User: The target is TsaE, a tRNA threonylcarbamoyladenosine biosynthesis protein from the Parcubacteria group: MISKSVEETKKIARDFAKSVAPVAAPGASAGHATIIALRGDLGSGKTTFAKSFAEAIGLSPDDVTSPTFVIEKRFDIGDHAHFRRFIHIDAYRLEKPEEIERLGWRETSADPANLILVEWPENLGAALPEDAIRISFKFIDENTREIVFN

The starting design is an 86-residue minibinder: NREKLEKEAKEFAKQYKKKYEKELKEAKDEGEKKEIKEMYKSNIENFSGIPIKFGRNQTVIFKPDNSPEVKEFLKLLLEEFKKIIQ

Here is the predicted structure of the unmutated complex.
């Protein structure tokens, strides 16, 4: 889809945040975490999207920041209809796939109460589940971004 | 670059202090203020860099390596945190 303004990008993020819910796996398991993987360079609209998404789930846009050396932030959102924890992962500084596993990724990604937002998902490699919701952001011009949901 | 690390540690600590001050301001009574102060003091006294409590509802996790740059950053960060609870 094409966004022609910052406000359109914010609206897309808010609408997506309202639609996000755990997919119940019938019969066999409680499911796993809901993982949203954001791919895009600086200026692509990714940061605007991430901040508006966080606001729509009850956080501050300042909560979706990546201070140097911070890989993961965990937030209690226990009053959300579906999730108990929001987890923001910025994988930009991860150099080896083993680093995210040392942070307990296997347990984190397996918990259906977790809503996980991953920036720079390329750096997770095979650790990113195949059923993650992948969103790609592309700069087109000053007012225009392309946002693609997989 | 030590100067850059000092600037970033101070900026992180400023955000931490802002959250502390906001939680104190939003506290319903002096009892809750005391609980918030004790929680922040305990978090800073038990600071290991992985993981750390960031207020009542947030946890922050730093890159899990032992590079000199990460160690120096965490050392500078702790020094700034201690100023908050003085």
């Amino acid at each position: 889809m094409i966004s022609k303004s910052v406000e359109e990008t914010k609206k897309i993020a808010r609408d997506f945040a309202k639609s996000v819910a755990p997919v119940a796996a019938p019969g066999a398991s409680a499911g796993h975490a809901t993982i949203i993987a954001l791919r895009g360079d600086l200026g692509s609209g990714k940061t605007t999207f991430a901040k508006s998404f966080a606001e729509a789930i009850g956080l501050s846009p300042d909560d979706v920041t990546s201070p140097t050396f911070v890989i993961e932030k965990r937030f209690d959102i226990g009053d959300h209809a579906h999730f108990r924890r929001f987890i923001h992962i910025d994988a930009y500084r991860l150099e080896k796939p083993e680093e995210i596993e040392r942070l307990g990724w296997r347990e984190t990604s397996a918990d259906p109460a977790n809503l996980i937002l991953v920036e720079w998902p390329e750096n997770l490699g095979a650790a990113l589940p195949e059923d993650a919701i992948r969103i790609s952001f592309k700069f087109i011009d000053e007012n225009t971004r392309e946002i693609v949901f997989n | 670059n030590r100067e850059k690390l000092e600037k970033e540690a101070k900026e992180f600590a400023k955000q931490y202090k802002k959250k502390y001050e906001k939680e104190l301001k939003e506290a319903k009574d002096e009892g809750e203020k005391k609980e918030i102060k004790e929680m922040y003091k305990s978090n800073i006294e038990n600071f290991s860099g992985i993981p750390i409590k960031f207020g009542r509802n947030q946890t922050v996790i730093f890159k899990p390596d032992n590079s000199p740059e990460v160690k120096e950053f965490l050392k500078l960060l702790l020094e700034e945190f201690k100023k908050i609870i003085q």

Where do they meet?

Model: Binder residues 57 to 63, a strand and its flanking loops, pair through backbone hydrogen bonds with the target's stretch from Phe69 to Asp76. The binder's first and third helices cover the target's loop from Pro67 to Val70. All structures and outcomes here are computed predictions, plausible but unverified by measurement.

User: The first step is Lys63→Arg. This binder loop lysine pairs its backbone with the target's Phe69, rests on Ile71, hydrogen-bonds to the Arg93 backbone and forms a salt bridge with Glu99. True or false: the variant binds less well than the starting design.

Model: True, it is predicted to bind less well, and no reliable pose emerges. Arginine keeps the charge, so the shape of its broader charged tip may be the difficulty.

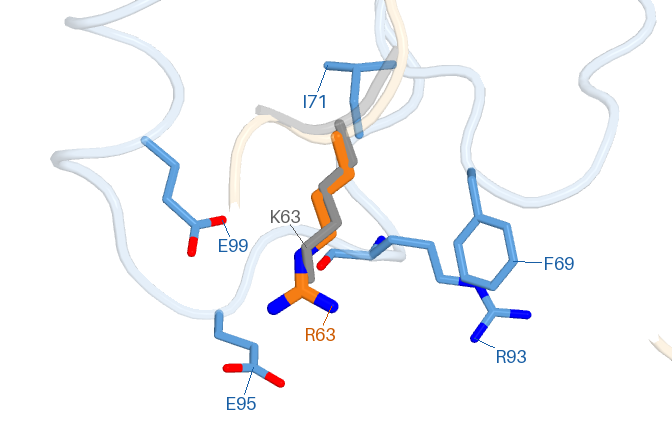
Lys63→Arg, with the old side chain gray, the new one orange, and the target's Phe69, Ile71, Arg93, Glu95 and Glu99 blue. Throughout, dashed lines are the polar contacts of just the one model drawn; some don't hold up in repeat predictions, and the text doesn't count them.

User: The binder's next loop residue, Pro64, lies against the target's Glu99 and Leu103. Does Pro64→Met undermine binding?

Model: No, predicted binding keeps pace. Methionine retains only the Leu103 contact, and either nonpolar side chain seems to serve. Without a gain, proline stays.

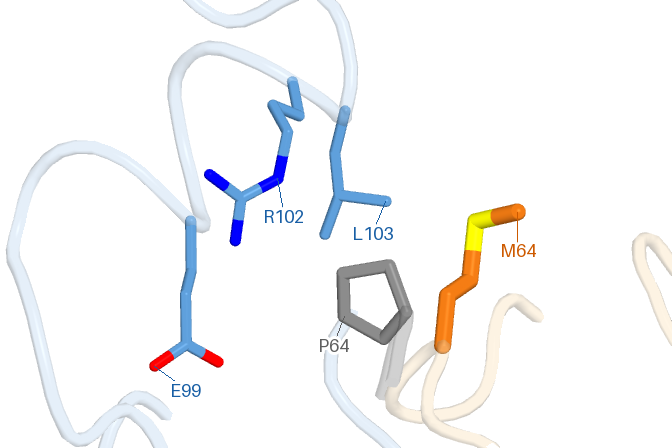
Pro64→Met beside the target's Glu99, Arg102 and Leu103.

User: In the binder's strand, Thr59 shares a backbone hydrogen bond with the target's Arg74. Does Thr59→Pro help, hurt or make no difference?

Model: It hurts predicted binding severely, leaving the binder's placement uncertain. Proline has no backbone amide hydrogen to donate and restricts the chain's shape, so it probably disrupts the strand pairing.

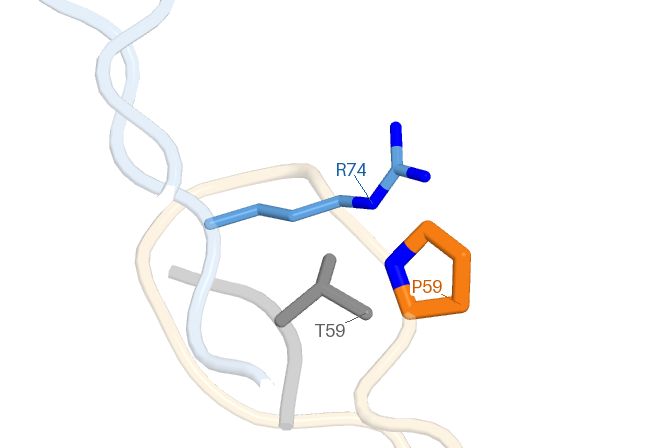
Thr59→Pro with the target's Arg74.

User: Phe62, in the same binder strand, sits against the target's Phe69 and Val70. Is binding enhanced by Phe62→Ser?

Model: No, modelled binding is greatly diminished, with no dependable pose. A small, polar serine likely cannot fill the ring's place in this hydrophobic cluster.

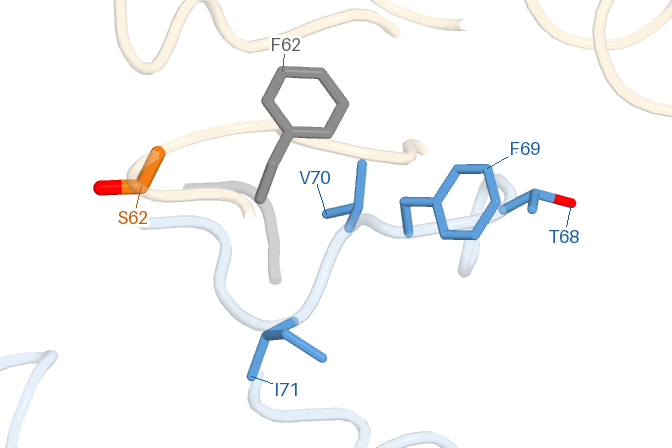
Phe62→Ser laid onto the earlier design's pose, with the target's Thr68, Phe69, Val70 and Ile71.

User: On the binder's first helix, Glu8 touches and hydrogen-bonds to the target's Thr68, while Phe12 covers the target's Pro67 and Val70. Is it true that Glu8→Val/Phe12→Leu binds about as well as the best design so far?

Model: No, it is predicted to bind far worse, and its contacts are unresolved. Valine cannot make a side-chain hydrogen bond and leucine offers less surface than phenylalanine, but their effects cannot be separated.

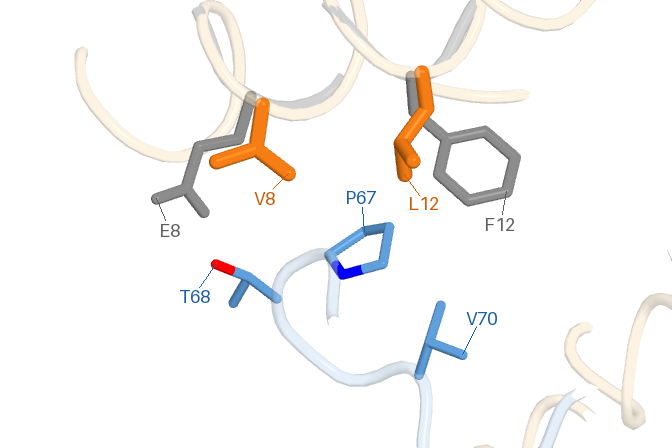
Glu8→Val/Phe12→Leu overlaid on the earlier pose, with the target's Pro67, Thr68 and Val70.

User: The binder's loop residue Arg56 has no steady target contact. If Arg56→Asp were the only difference, would binding remain the same?

Model: No, it would be expected to decrease, and the variant cannot be placed with confidence. The contacts do not explain this loss.

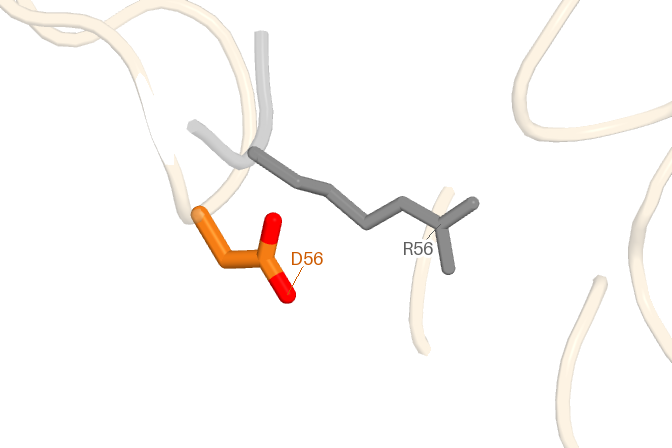
Arg56→Asp, with no target residue close enough to draw.

User: The binder's Glu8 bonds to the target's Thr68, and its Phe73, on the third helix, leans on the target's Phe69. True or false: Glu8→Asp/Phe73→Leu falls short of the best design so far.

Model: True, computed binding is much weaker, without a trustworthy pose. The shorter aspartate may fail to reach the target's Thr68, although this pair isolates neither mutation.

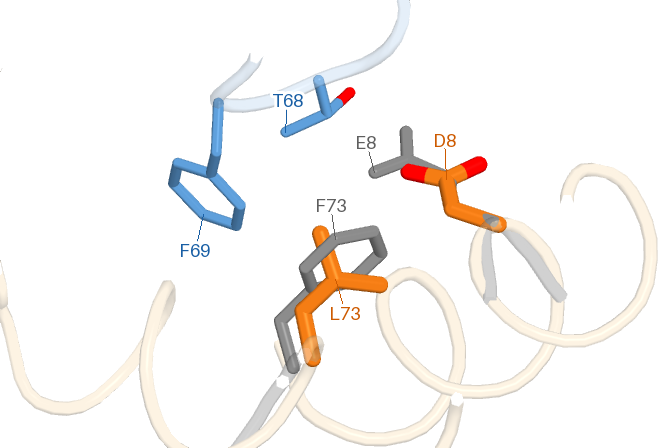
Glu8→Asp/Phe73→Leu set on the earlier pose, with the target's Thr68 and Phe69.

User: Leu5, on the binder's first helix, also meets the target's Phe69. Does Leu5→Ile undermine the interface?

Model: No, it holds level in the predictions, and leucine stays. Isoleucine only grazes that ring, suggesting that this contact contributes little.

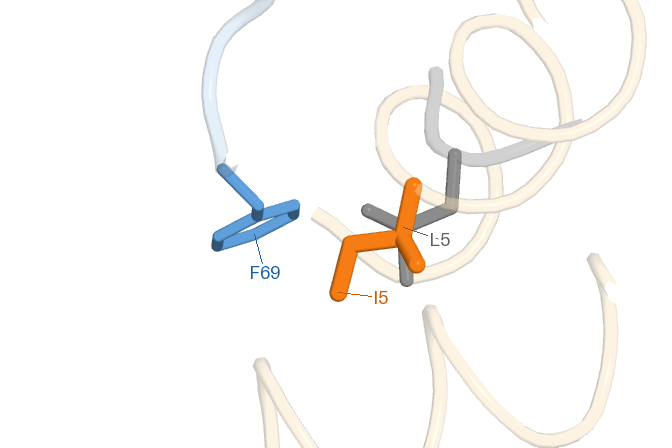
Leu5→Ile next to the target's Phe69.

User: The binder's loop residue Asp65 sits near the target's Glu99, another negative charge. How does Asp65→Asn rate: helpful, harmful or neutral?

Model: Neutral for predicted binding, so it is not kept. Asparagine removes the like-charge pairing but finds no lasting partner. Any repulsion is probably mild.

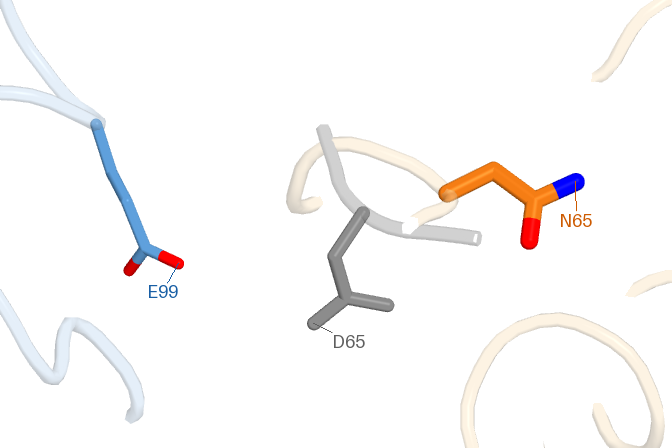
Asp65→Asn with the target's Glu99.

User: Back at the binder's Arg56, which lacks a steady target partner, does Arg56→Glu enhance binding?

Model: No, predicted binding is diminished and the pose is uncertain. Both acidic replacements fare worse, so arginine may support the loop's shape or the overall charge balance, though no target contact shows this.

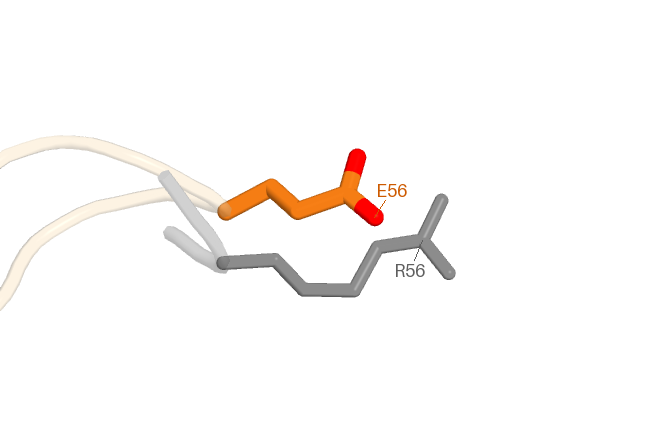
Arg56→Glu, with no target residue within drawing range.

User: Glu69, on the binder's third helix, rests against the target's Phe69. True or false: Glu69→Arg and the best design so far bind about equally.

Model: True, they are predicted to bind about equally, and glutamate stays. Arginine lies against the same ring. Since reversing the charge changes little, the contact probably relies on the hydrocarbon stem that both side chains have.

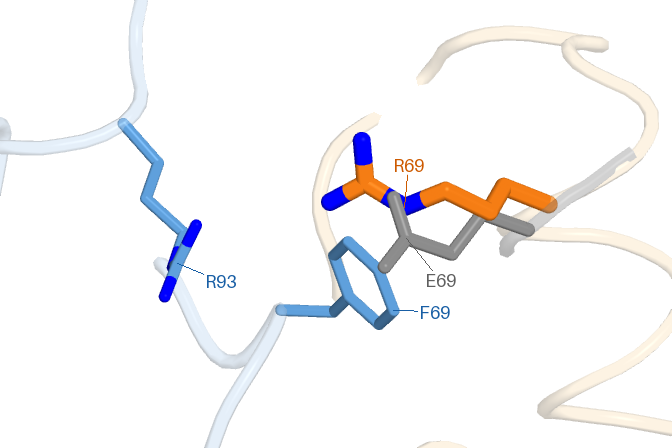
Glu69→Arg with the target's Phe69 and Arg93.

User: The binder's Leu5 touches the target's Phe69. The binder's strand residue Ile61 pairs with the backbone of the target's Ile71 and Glu72 and lies against Glu72, Arg74 and Leu103. If Leu5→Gly/Ile61→Pro were the only difference, would binding remain the same?

Model: No, modelled binding falls steeply, with no convincing placement. Proline could break the strand pairing, glycine could loosen the first helix, or both.

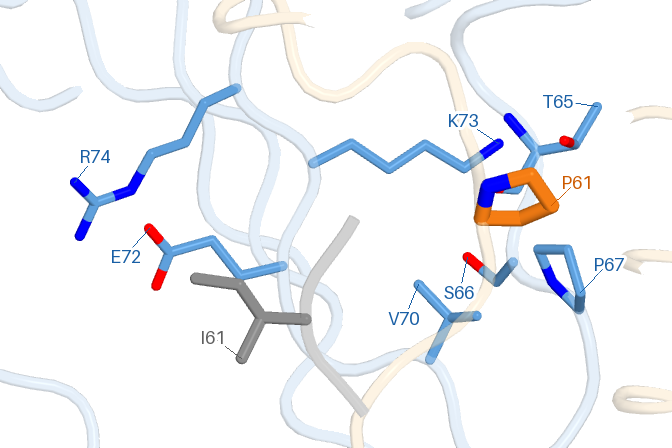
Ile61→Pro laid onto the earlier pose, with the target's Thr65, Ser66, Pro67, Val70, Glu72, Lys73 and Arg74.

User: The next step is Phe12→Ser/Arg56→Pro. The binder's Phe12 covers the target's Pro67 and Val70, while its Arg56 has no regular partner across the interface. True or false: the variant no longer binds as well as the best design so far.

Model: True, it is expected to bind less well, and its position on the target is unclear. Serine gives up nonpolar surface, and proline may bend the loop that leads into the binder's strand. Either could be responsible. The starting design remains the best design so far.

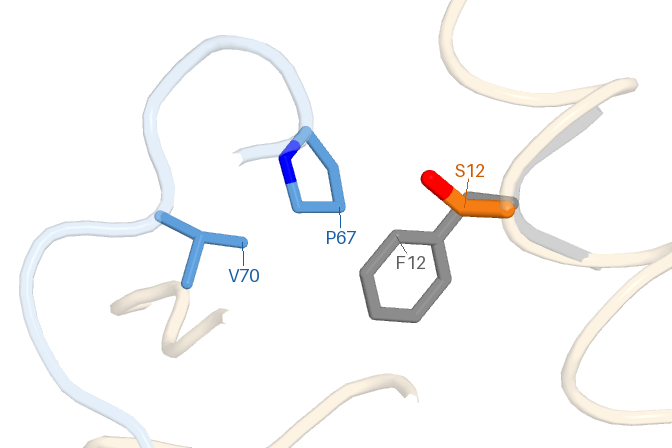
Phe12→Ser overlaid on the earlier pose, with the target's Pro67 and Val70.

User: The binder's Ile61 has backbone bonds to the target's Ile71 and Glu72, and sits against Glu72, Arg74 and Leu103. Does Ile61→Tyr undermine what the design already does well?

Model: No, it builds on it: predicted binding improves, and the mutation is carried forward. Tyrosine keeps the same backbone bonds and the same three neighbours, while the binder's Pro64 gains a contact with the target's Arg102. Unlike proline, tyrosine leaves the backbone free to pair. Its broad ring probably covers the target's Leu103 and the stems of Glu72 and Arg74 more fully than isoleucine does, and a hydroxyl tip suits such a partly charged surface.

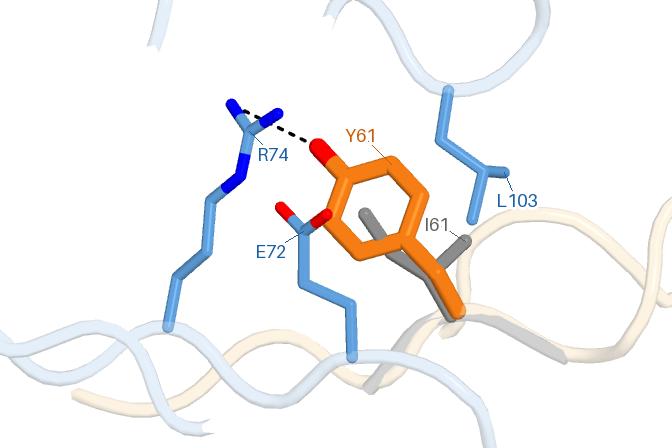
Ile61→Tyr with the target's Glu72, Arg74 and Leu103.

User: With Tyr61 in place, consider Ile50, a binder loop residue that makes no lasting contact with the target. Does Ile50→Gly help, hurt or do neither?

Model: It helps predicted binding, so Gly50 joins Tyr61 in the best design so far. Glycine has no steady target partner either. Elsewhere, the binder's Lys63 now leans on the target's Phe69, while the binder's Leu5 and Phe62 lose touch with that ring. These shifts do not clearly explain the gain. Glycine allows more backbone shapes, which may let the loop and the strand after it settle more comfortably.

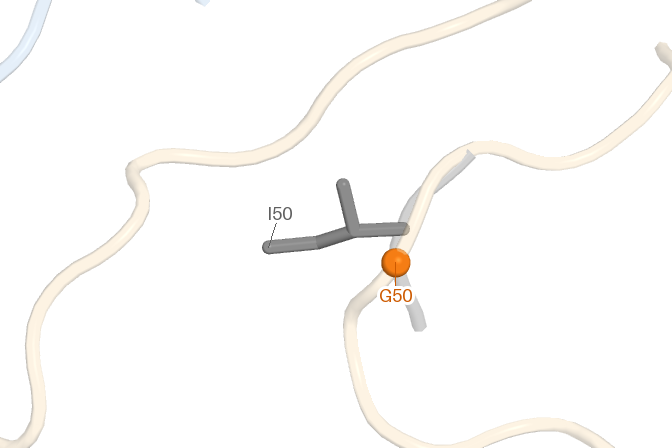
Ile50→Gly, with no target residue near enough to show.

User: In this design, the binder's Phe62 lies against the target's Val70, and the binder's Phe73 against the target's Phe69. Is binding enhanced by Phe62→Ser/Phe73→Leu?

Model: No, computed binding is sharply diminished, and the pair is dropped. Serine only brushes the target's Phe69, Val70, Ile71 and Leu103, whereas leucine still meets Phe69. That target ring gains the binder's Phe12 as a neighbour but loses its packing with the binder's Lys63 and Glu69. The binder's Val60 also reaches the target's Lys73, and the binder's Lys63 forms a salt bridge with the target's Glu95, evidently without making up the loss. Phe62→Ser alone is very damaging in the starting design, so it is the likelier cause here.

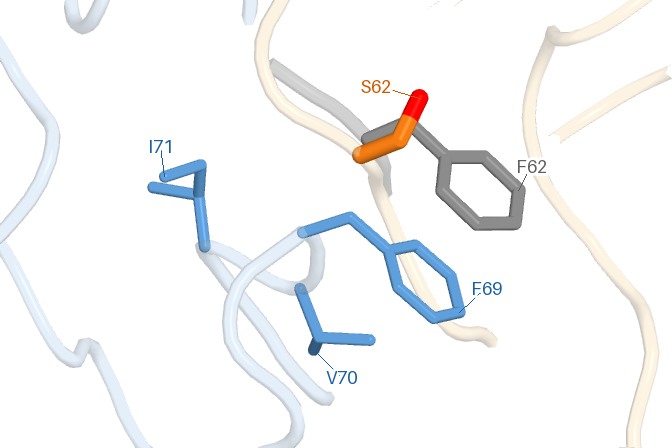
Phe62→Ser with the target's Phe69, Val70 and Ile71.

User: In the best design so far, the binder's Lys63 has a backbone bond to the target's Phe69, touches Phe69, Ile71 and Arg93, and forms a salt bridge with Glu99. The binder's Phe73 rests on the target's Phe69. Is it true that Lys63→Tyr/Phe73→Lys binds about as well as that design?

Model: No, it is predicted to bind far better, and both mutations are kept. Tyr63 gives up the salt bridge but retains the backbone bond. It lies against the target's Val70, Ile71, Arg93 and Leu94, and hydrogen-bonds to the backbone of Asp90 and Arg93. The binder's new Lys73 has no lasting target contact. On the binder's first helix, Glu8 adds contacts with the target's Pro67 and Phe69 and a bond to the Thr68 backbone, while Phe12 leaves the target's Pro67 and Val70.

Tyrosine plausibly suits this pocket because its ring meets nonpolar walls while its hydroxyl can reach exposed backbone, a combination that charged arginine does not offer. Removing the bulky ring from the binder's third helix may also let the target's loop settle differently. Neither mutation appears alone, so the credit belongs to the pair.

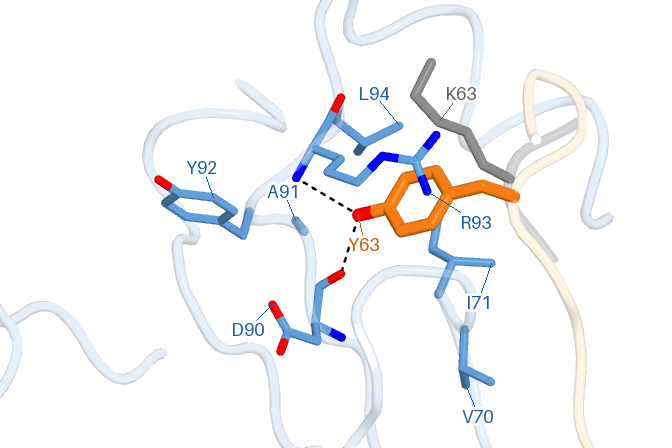
Lys63→Tyr with the target's Val70, Ile71, Asp90, Ala91, Tyr92, Arg93 and Leu94.

User: Which design is best overall?

Model: The one carrying Ile50→Gly/Ile61→Tyr/Lys63→Tyr/Phe73→Lys. It is predicted to bind far better than the starting design, and its interface is modelled with confidence. Its sequence is: NREKLEKEAKEFAKQYKKKYEKELKEAKDEGEKKEIKEMYKSNIENFSGGPIKFGRNQTVYFYPDNSPEVKEKLKLLLEEFKKIIQ

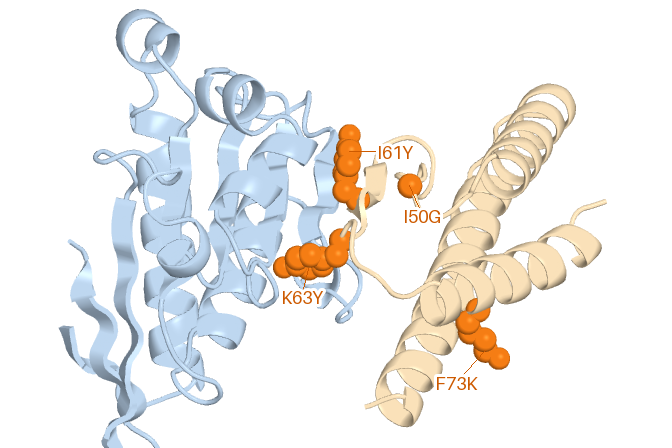
The whole final complex, with the target pale blue, the binder pale orange, and the side chains that differ from the start as orange spheres.

User: What does this target want from a binder?

Model: The predictions favor a strand that pairs along the target's Phe69 to Asp76 through the backbone of binder positions 57, 59, 61 and 63. They also favor three aromatic side chains in a row: Tyr61 over the target's Glu72, Arg74 and Leu103, Phe62 against the target's Phe69 and Val70, and Tyr63, accompanied by lysine at binder position 73, reaching toward the target's Asp90 to Leu94.

In the favored design, the binder's Ala9, Phe12, Val70 and Leu74 give the target's Phe69 a nonpolar surround, and Glu8 hydrogen-bonds to the target's Thr68. Glu8 and Phe12 look worth keeping, though the evidence comes only from paired mutations. Outside the direct contacts, the predictions prefer glycine at binder position 50 and arginine at 56, and they are indifferent to the single replacements at 5, 64, 65 and 69. They argue against proline within the pairing strand, a small polar residue at 62, arginine at 63 and an acidic residue at 56.